# Fitting a nanobody to a TusA family sulfurtransferase

A tryptophan, with its broad indole ring, stands out in the largely helical site considered here. The target is a TusA family sulfurtransferase from Actinomycetota, and the binder is a nanobody, numbered sequentially along its chain. All complexes are modeled, and every binding outcome is a prediction drawn from them.

Target: MSPTETDPASSAGHPRPASPAPAADAATVTLLDNRATPCAVGLIRAARLMKTLAPGDVLEILSRDRFAPMEVPLWAETDGHVVELKEQVGTWPRVHWRFRIRHGQN

Starting nanobody: QVQLVETGGGLVQPGGSLKLSCAASGSISSLNILGWYRQAPGKQRELVATMLSNGRTYSEDSVKGRFTISRDNAKNTVYLQMNSLKPEDTAVYYCNALRFRGDPSFYWGQGTQVTVSS

Predicted starting complex, target first:
Amino acid sequence: MSPTETDPASSAGHPRPASPAPAADAATVTLLDNRATPCAVGLIRAARLMKTLAPGDVLEILSRDRFAPMEVPLWAETDGHVVELKEQVGTWPRVHWRFRIRHGQN
Amino acid sequence: QVQLVETGGGLVQPGGSLKLSCAASGSISSLNILGWYRQAPGKQRELVATMLSNGRTYSEDSVKGRFTISRDNAKNTVYLQMNSLKPEDTAVYYCNALRFRGDPSFYWGQGTQVTVSS
């Protein structure tokens, strides 16, 4: 998946050595901040926003909902998208989840 | 459109039990997430229990061990079994469902009143 370019370290956080290349330079990353939004509403917002994005674009989602690490990946795979990042951010007691979901070709 | 109708609410004494039902007008197997919410007087609507399409369930800590979400796909019905009821469980209970296929949507029922009082 990660075709080798001569400049693999362009992104701020280094990907793991086996990670795919950074998102293509033309790809758009859109932020959806769901940290104050219940999971059900947040998922619908994510699904609707994703339908307005182009294939290959990335939706970045932030959430504090305890269901998010199970439900966001399930939604993404159900709609044919790729989960490229799922991580917990911050330190107790102020933690949240961050996801990057790449738009699939639907 | 999916329509959700809750039944089974009523007046019950503390320590009692109720089983709520949520009948769907379409197949619940096509819905991605099913849930029960409640809204007490003067409070915001809060999640009570949820079930993912793969059958995994979750209940909020305040009801864990007392409330159980389940479903019967043949009857297109979602249930909430409520045991050991307390006055603080008094609320209107709403069924909720999410569908991601097609136009992403979520659906609410109109609610059923549960009152826990002597």

Each round swaps binder residues in the baseline, the best design so far.

## Round 1: Asn32Leu + Phe106Ala

The starting design has no reliable placement on the target, so neither Asn32 in CDR1 nor Phe106 in CDR3 has assignable contacts. Together the swaps are predicted to strengthen binding greatly, and both enter the baseline.

Leu32 lies against the target's Leu74, Trp75 and Thr78, while Ala106 grazes Ile44. Leucine plausibly suits that greasy patch, but removing the phenyl ring may also help.

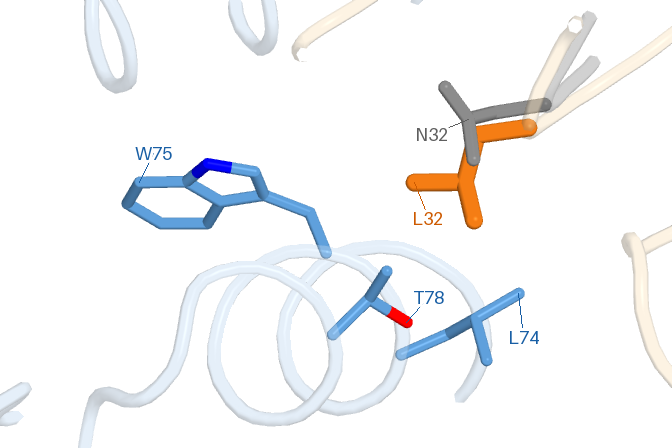
Asn32Leu beside Leu74, Trp75 and Thr78, with the old side chain gray, the new one orange and target residues blue. Only one of the repeated predictions is pictured each time, with dashes for its possible hydrogen bonds; the text goes by what most predictions agree on, which may be fewer bonds.

## Round 2: Leu32Asn + Ser105Tyr

Leu32 covers the Trp75 patch, and Ser105 in CDR3 brushes the target's Ile44 and Arg48. The variant is predicted to bind far more weakly and has no dependable pose. Lost hydrophobic contact, crowding by tyrosine, or both could be responsible.

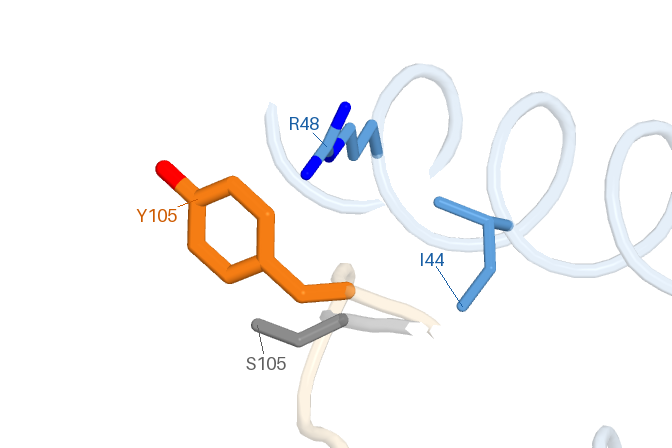
Ser105Tyr laid onto the earlier design's pose, near Ile44 and Arg48.

## Round 3: Tyr58Glu

Tyr58 in CDR2 rests on the target's Phe67 and Met70. With glutamate, the design is expected to be a stronger binder and becomes the baseline.

Glu58 keeps those contacts and adds a salt bridge to the target's Arg66, a likely source of the gain. Elsewhere, binder Thr50 picks up Phe67 and Leu52 picks up Met70, while Leu98 leaves Leu43.

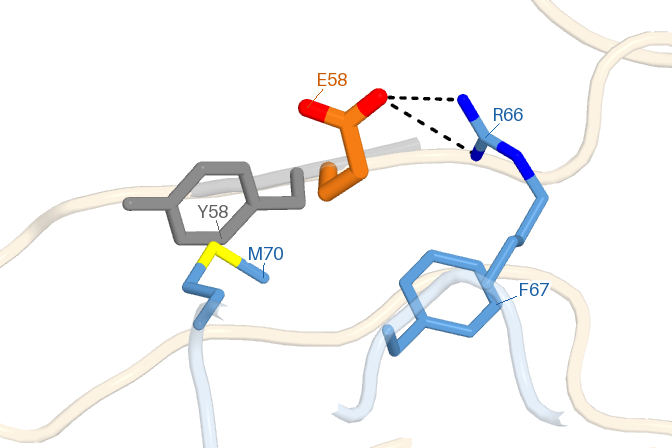
Tyr58Glu with Arg66, Phe67 and Met70.

## Round 4: Ser53Asn

Ser53 in CDR2 only skims the target's Leu74. Predicted binding is essentially unchanged, and serine stays. Asparagine makes the same glancing contact, suggesting a peripheral position.

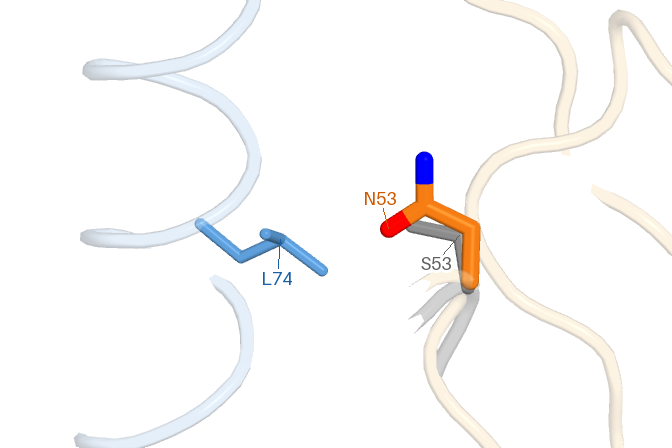
Ser53Asn near Leu74.

## Round 5: Leu52Asp

Leu52 in CDR2 sits against the target's Met70 and Leu74. The swap is predicted to weaken binding and is dropped.

Asp52 retains Leu74 but loses Met70, although binder Leu98 regains Leu43. A short, charged side chain is probably a poor cover for this nonpolar surface.

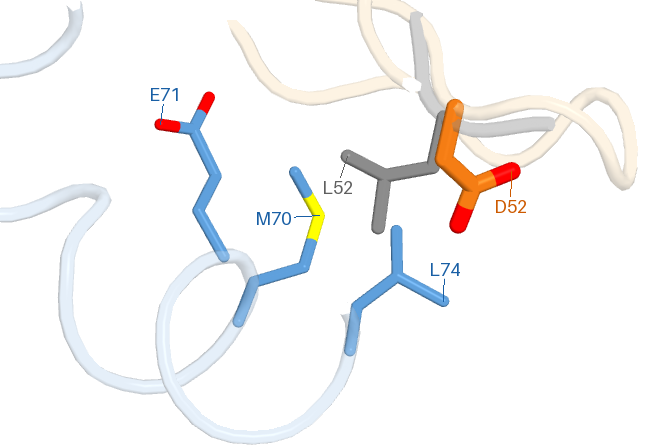
Leu52Asp with Met70, Glu71 and Leu74.

## Round 6: Pro104Glu

Pro104 in CDR3 nestles among the target's Ile44, Ala47, Arg48 and Lys51, its backbone hydrogen-bonded to Arg48. A much weaker binder is expected with glutamate.

Glu104 keeps the hydrogen bond and forms a salt bridge with Lys51, but loses side-chain packing with Ile44 and Arg48 and approaches the like-charged Asp79. The new ion pair apparently cannot replace proline's fit and rigidity.

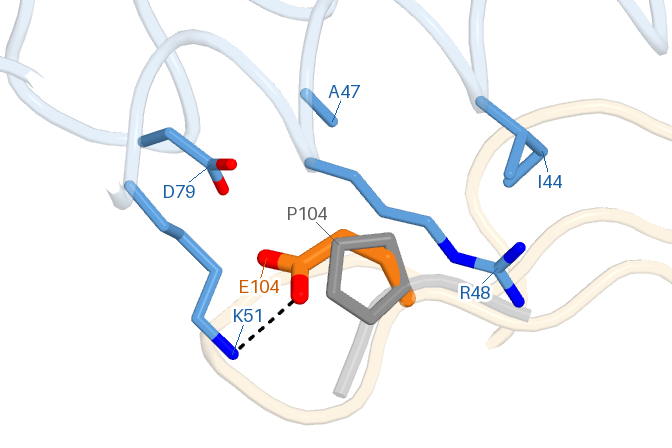
Pro104Glu among Ile44, Ala47, Arg48, Lys51 and Asp79.

## Round 7: Pro104Val + Ser105Asn

Pro104 lies along the target helix from Ile44 to Lys51, with Ser105 lightly touching Ile44 and Arg48. The pair is predicted to weaken binding sharply, leaving no trustworthy pose. Valine is nonpolar but lacks proline's backbone constraint; that may matter, as may the larger asparagine.

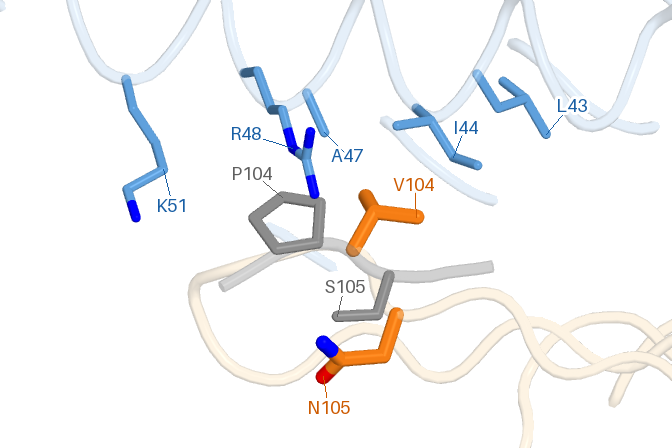
Pro104Val + Ser105Asn with Leu43, Ile44, Ala47, Arg48 and Lys51.

## Round 8: Arg56Trp + Leu98Ala

Arg56 in CDR2 leans on the target's Met70, and Leu98 in CDR3 on Ala40 and Ile44. This design is expected to be a far weaker binder and cannot be placed reliably. Alanine could leave a cavity and tryptophan could crowd Met70, but the effects cannot be separated.

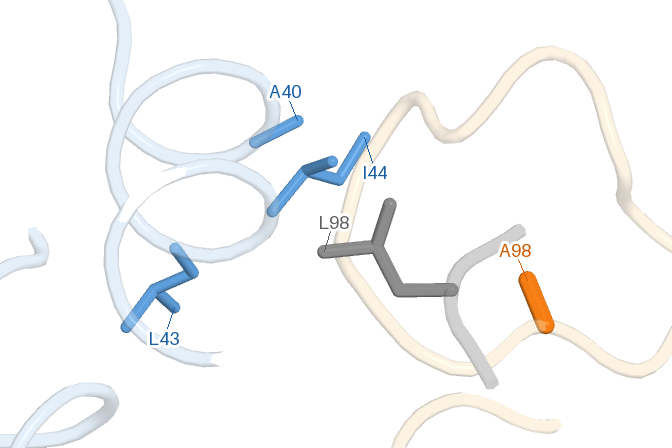
Leu98Ala beside Ala40, Leu43 and Ile44.

## Round 9: Ser53Ile + Pro104Gln

Ser53 is at the fringe of the target's Leu74, while Pro104 fits closely around Ala47 and Arg48. The variant is predicted to bind much more weakly, with no convincing pose. Given rounds 4 and 6, losing proline is the likelier cause, though isoleucine is untested alone.

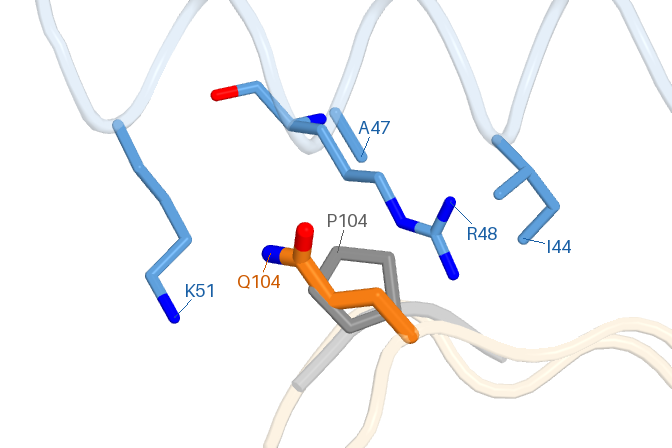
Pro104Gln with Ile44, Ala47, Arg48 and Lys51.

## Round 10: Ser105Gly

Ser105 makes only light contact with the target's Ile44 and Arg48. Glycine is predicted to weaken binding greatly, so serine stays.

Gly105 grazes the same residues, so the contacts do not explain the loss. Added flexibility beside Pro104 is one possibility.

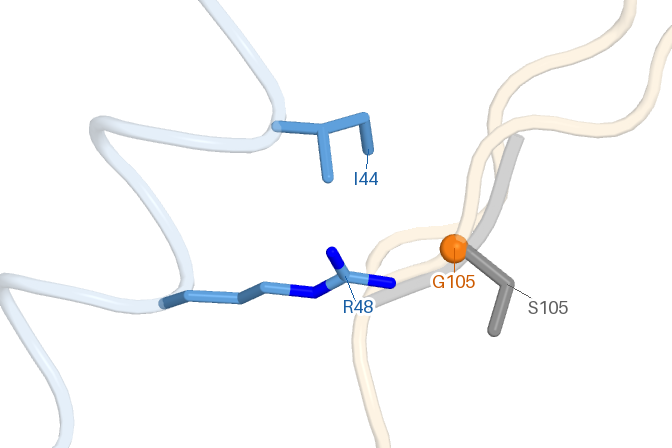
Ser105Gly near Ile44 and Arg48.

## Round 11: Thr50Tyr

Thr50 in CDR2 touches the target's Phe67 and hydrogen-bonds to Glu71. With tyrosine, the nanobody is predicted to bind far more weakly, and its placement becomes uncertain. Both residues carry a hydroxyl, but tyrosine's sits beyond a ring that probably does not fit here.

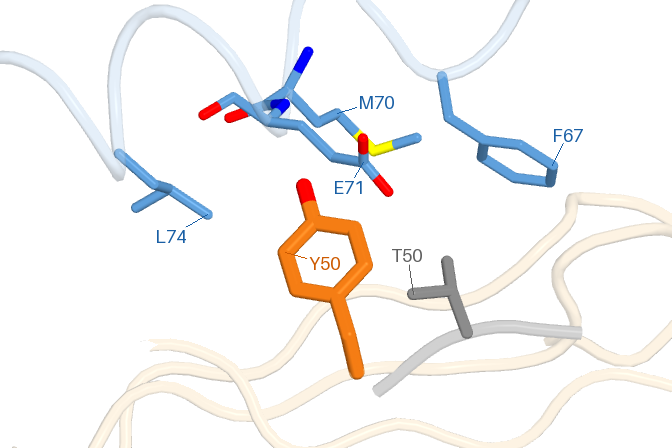
Thr50Tyr with Phe67, Met70, Glu71 and Leu74.

## Round 12: Glu58Met + Pro104Val

Glu58 pairs with the target's Arg66 and contacts Phe67 and Met70; Pro104 meets the helix bearing Arg48. The result is expected to be a much weaker binder, without a settled pose. Removing either the charge or the proline ring might account for this.

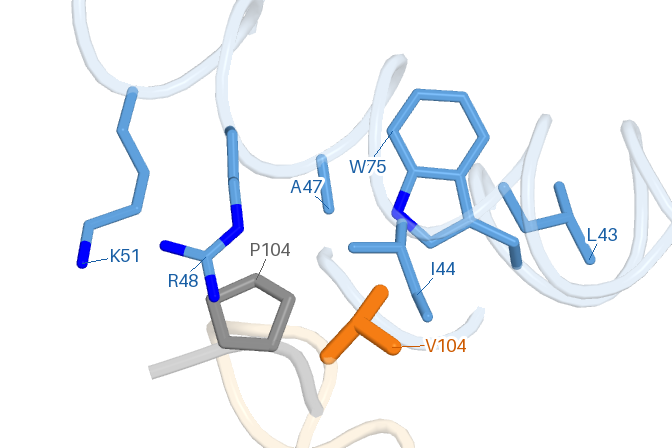
Pro104Val with Leu43, Ile44, Ala47, Arg48, Lys51 and Trp75.

## Round 13: Ser53Gly

Ser53 just reaches the target's Leu74. Glycine is predicted to leave binding about the same and is not adopted. The faint contact persists, so the serine hydroxyl seems dispensable.

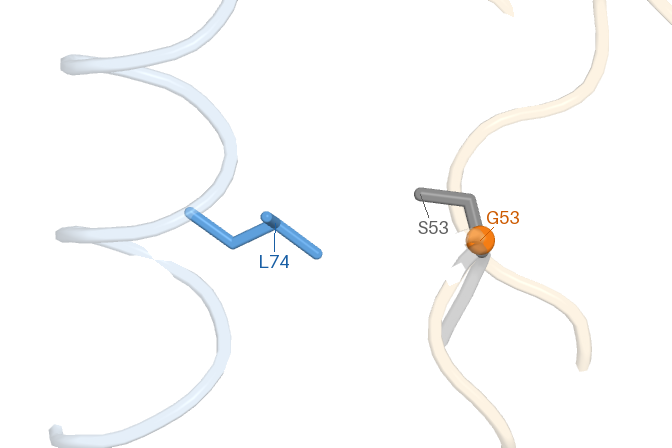
Ser53Gly near Leu74.

## Round 14: Leu31Phe

Leu31 in CDR1 has no consistent contact with the target. The swap is predicted to strengthen binding and joins the baseline.

Phe31 has no lasting target contact either, so the contacts offer no explanation. It might support the loop that presents Leu32.

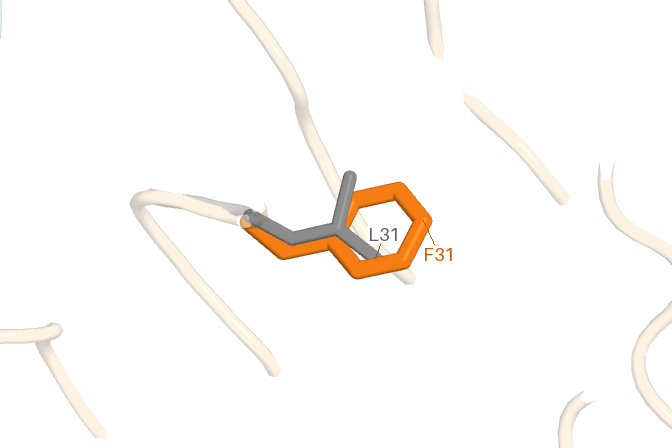
Leu31Phe, with no target residue close enough to be drawn.

## Round 15: Ile33Tyr + Thr50Trp

Ile33 in CDR1 rests against the target's Glu71, which also hydrogen-bonds to Thr50 as the threonine touches Phe67. The combination is predicted to weaken binding severely and yields no reliable pose. Crowding around Glu71 would agree with round 11, though either ring could contribute.

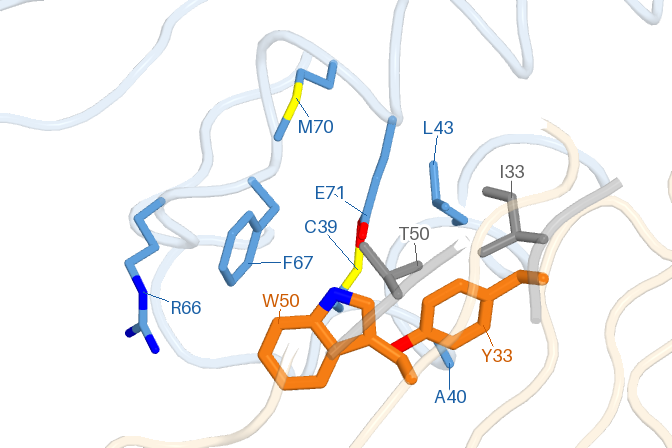
Ile33Tyr + Thr50Trp with target residues including Phe67, Met70 and Glu71.

## Round 16: Ser53Pro + Arg56Gly

Ser53 brushes the target's Leu74, and Arg56 lies on Met70. This variant is predicted to bind more weakly and is set aside.

Pro53 and binder Ile33 now press against Leu74, but Gly56 has no persistent target contact. Uncovering Met70 may be the cost, or the proline and glycine may reshape CDR2.

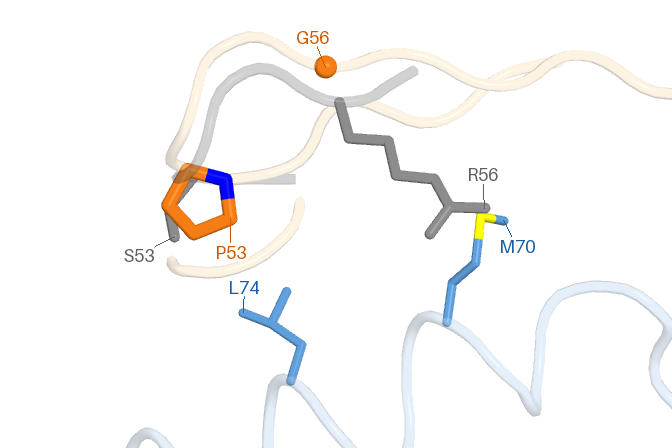
Ser53Pro + Arg56Gly with Met70 and Leu74.

## The final design

The best design comes from round 14 and carries Leu31Phe + Asn32Leu + Tyr58Glu + Phe106Ala. It is predicted to bind far more tightly than the start, with moderate confidence in the modeled interface.

Final nanobody: QVQLVETGGGLVQPGGSLKLSCAASGSISSFLILGWYRQAPGKQRELVATMLSNGRTESEDSVKGRFTISRDNAKNTVYLQMNSLKPEDTAVYYCNALRFRGDPSAYWGQGTQVTVSS

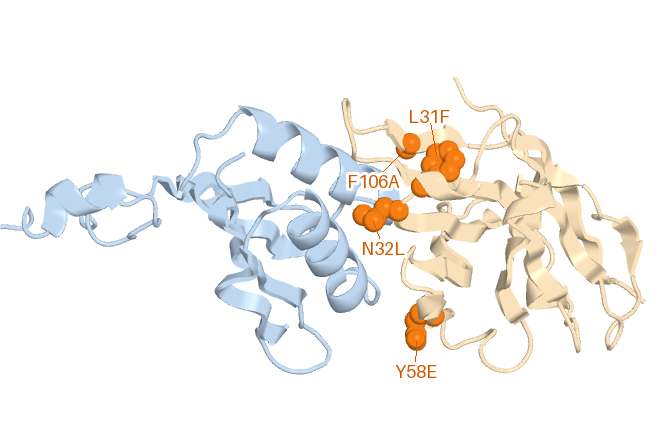
The final complex, with the target pale blue, the binder pale orange and side chains differing from the start as orange spheres.

## What this target wants

The predictions favor nonpolar cover for the target's helices: binder Leu32 on Leu74, Trp75 and Thr78, Leu52 on Met70 and Leu74, and Leu98 on Ala40 and Ile44. Phe100, never swapped, spans Leu43, Ile44, Ala47 and Trp75. Framework residues also take part, with Tyr37 and Trp108 at Ala40 and Leu47 at Cys39 and Phe67.

They also favor proline at binder position 104, serine at 105, a compact hydrogen-bonding residue at 50 facing Glu71, and phenylalanine over leucine at 31. Glutamate is preferred to tyrosine at 58, although in the final model it keeps only its Phe67 and Met70 contacts, and binder Asp61 makes the salt bridge to Arg66. Position 53 tolerates asparagine or glycine.

The changes to avoid, by these predictions, are a large ring at 50, aspartate at 52, glycine at 105 and replacing Pro104, even when that offers a salt bridge.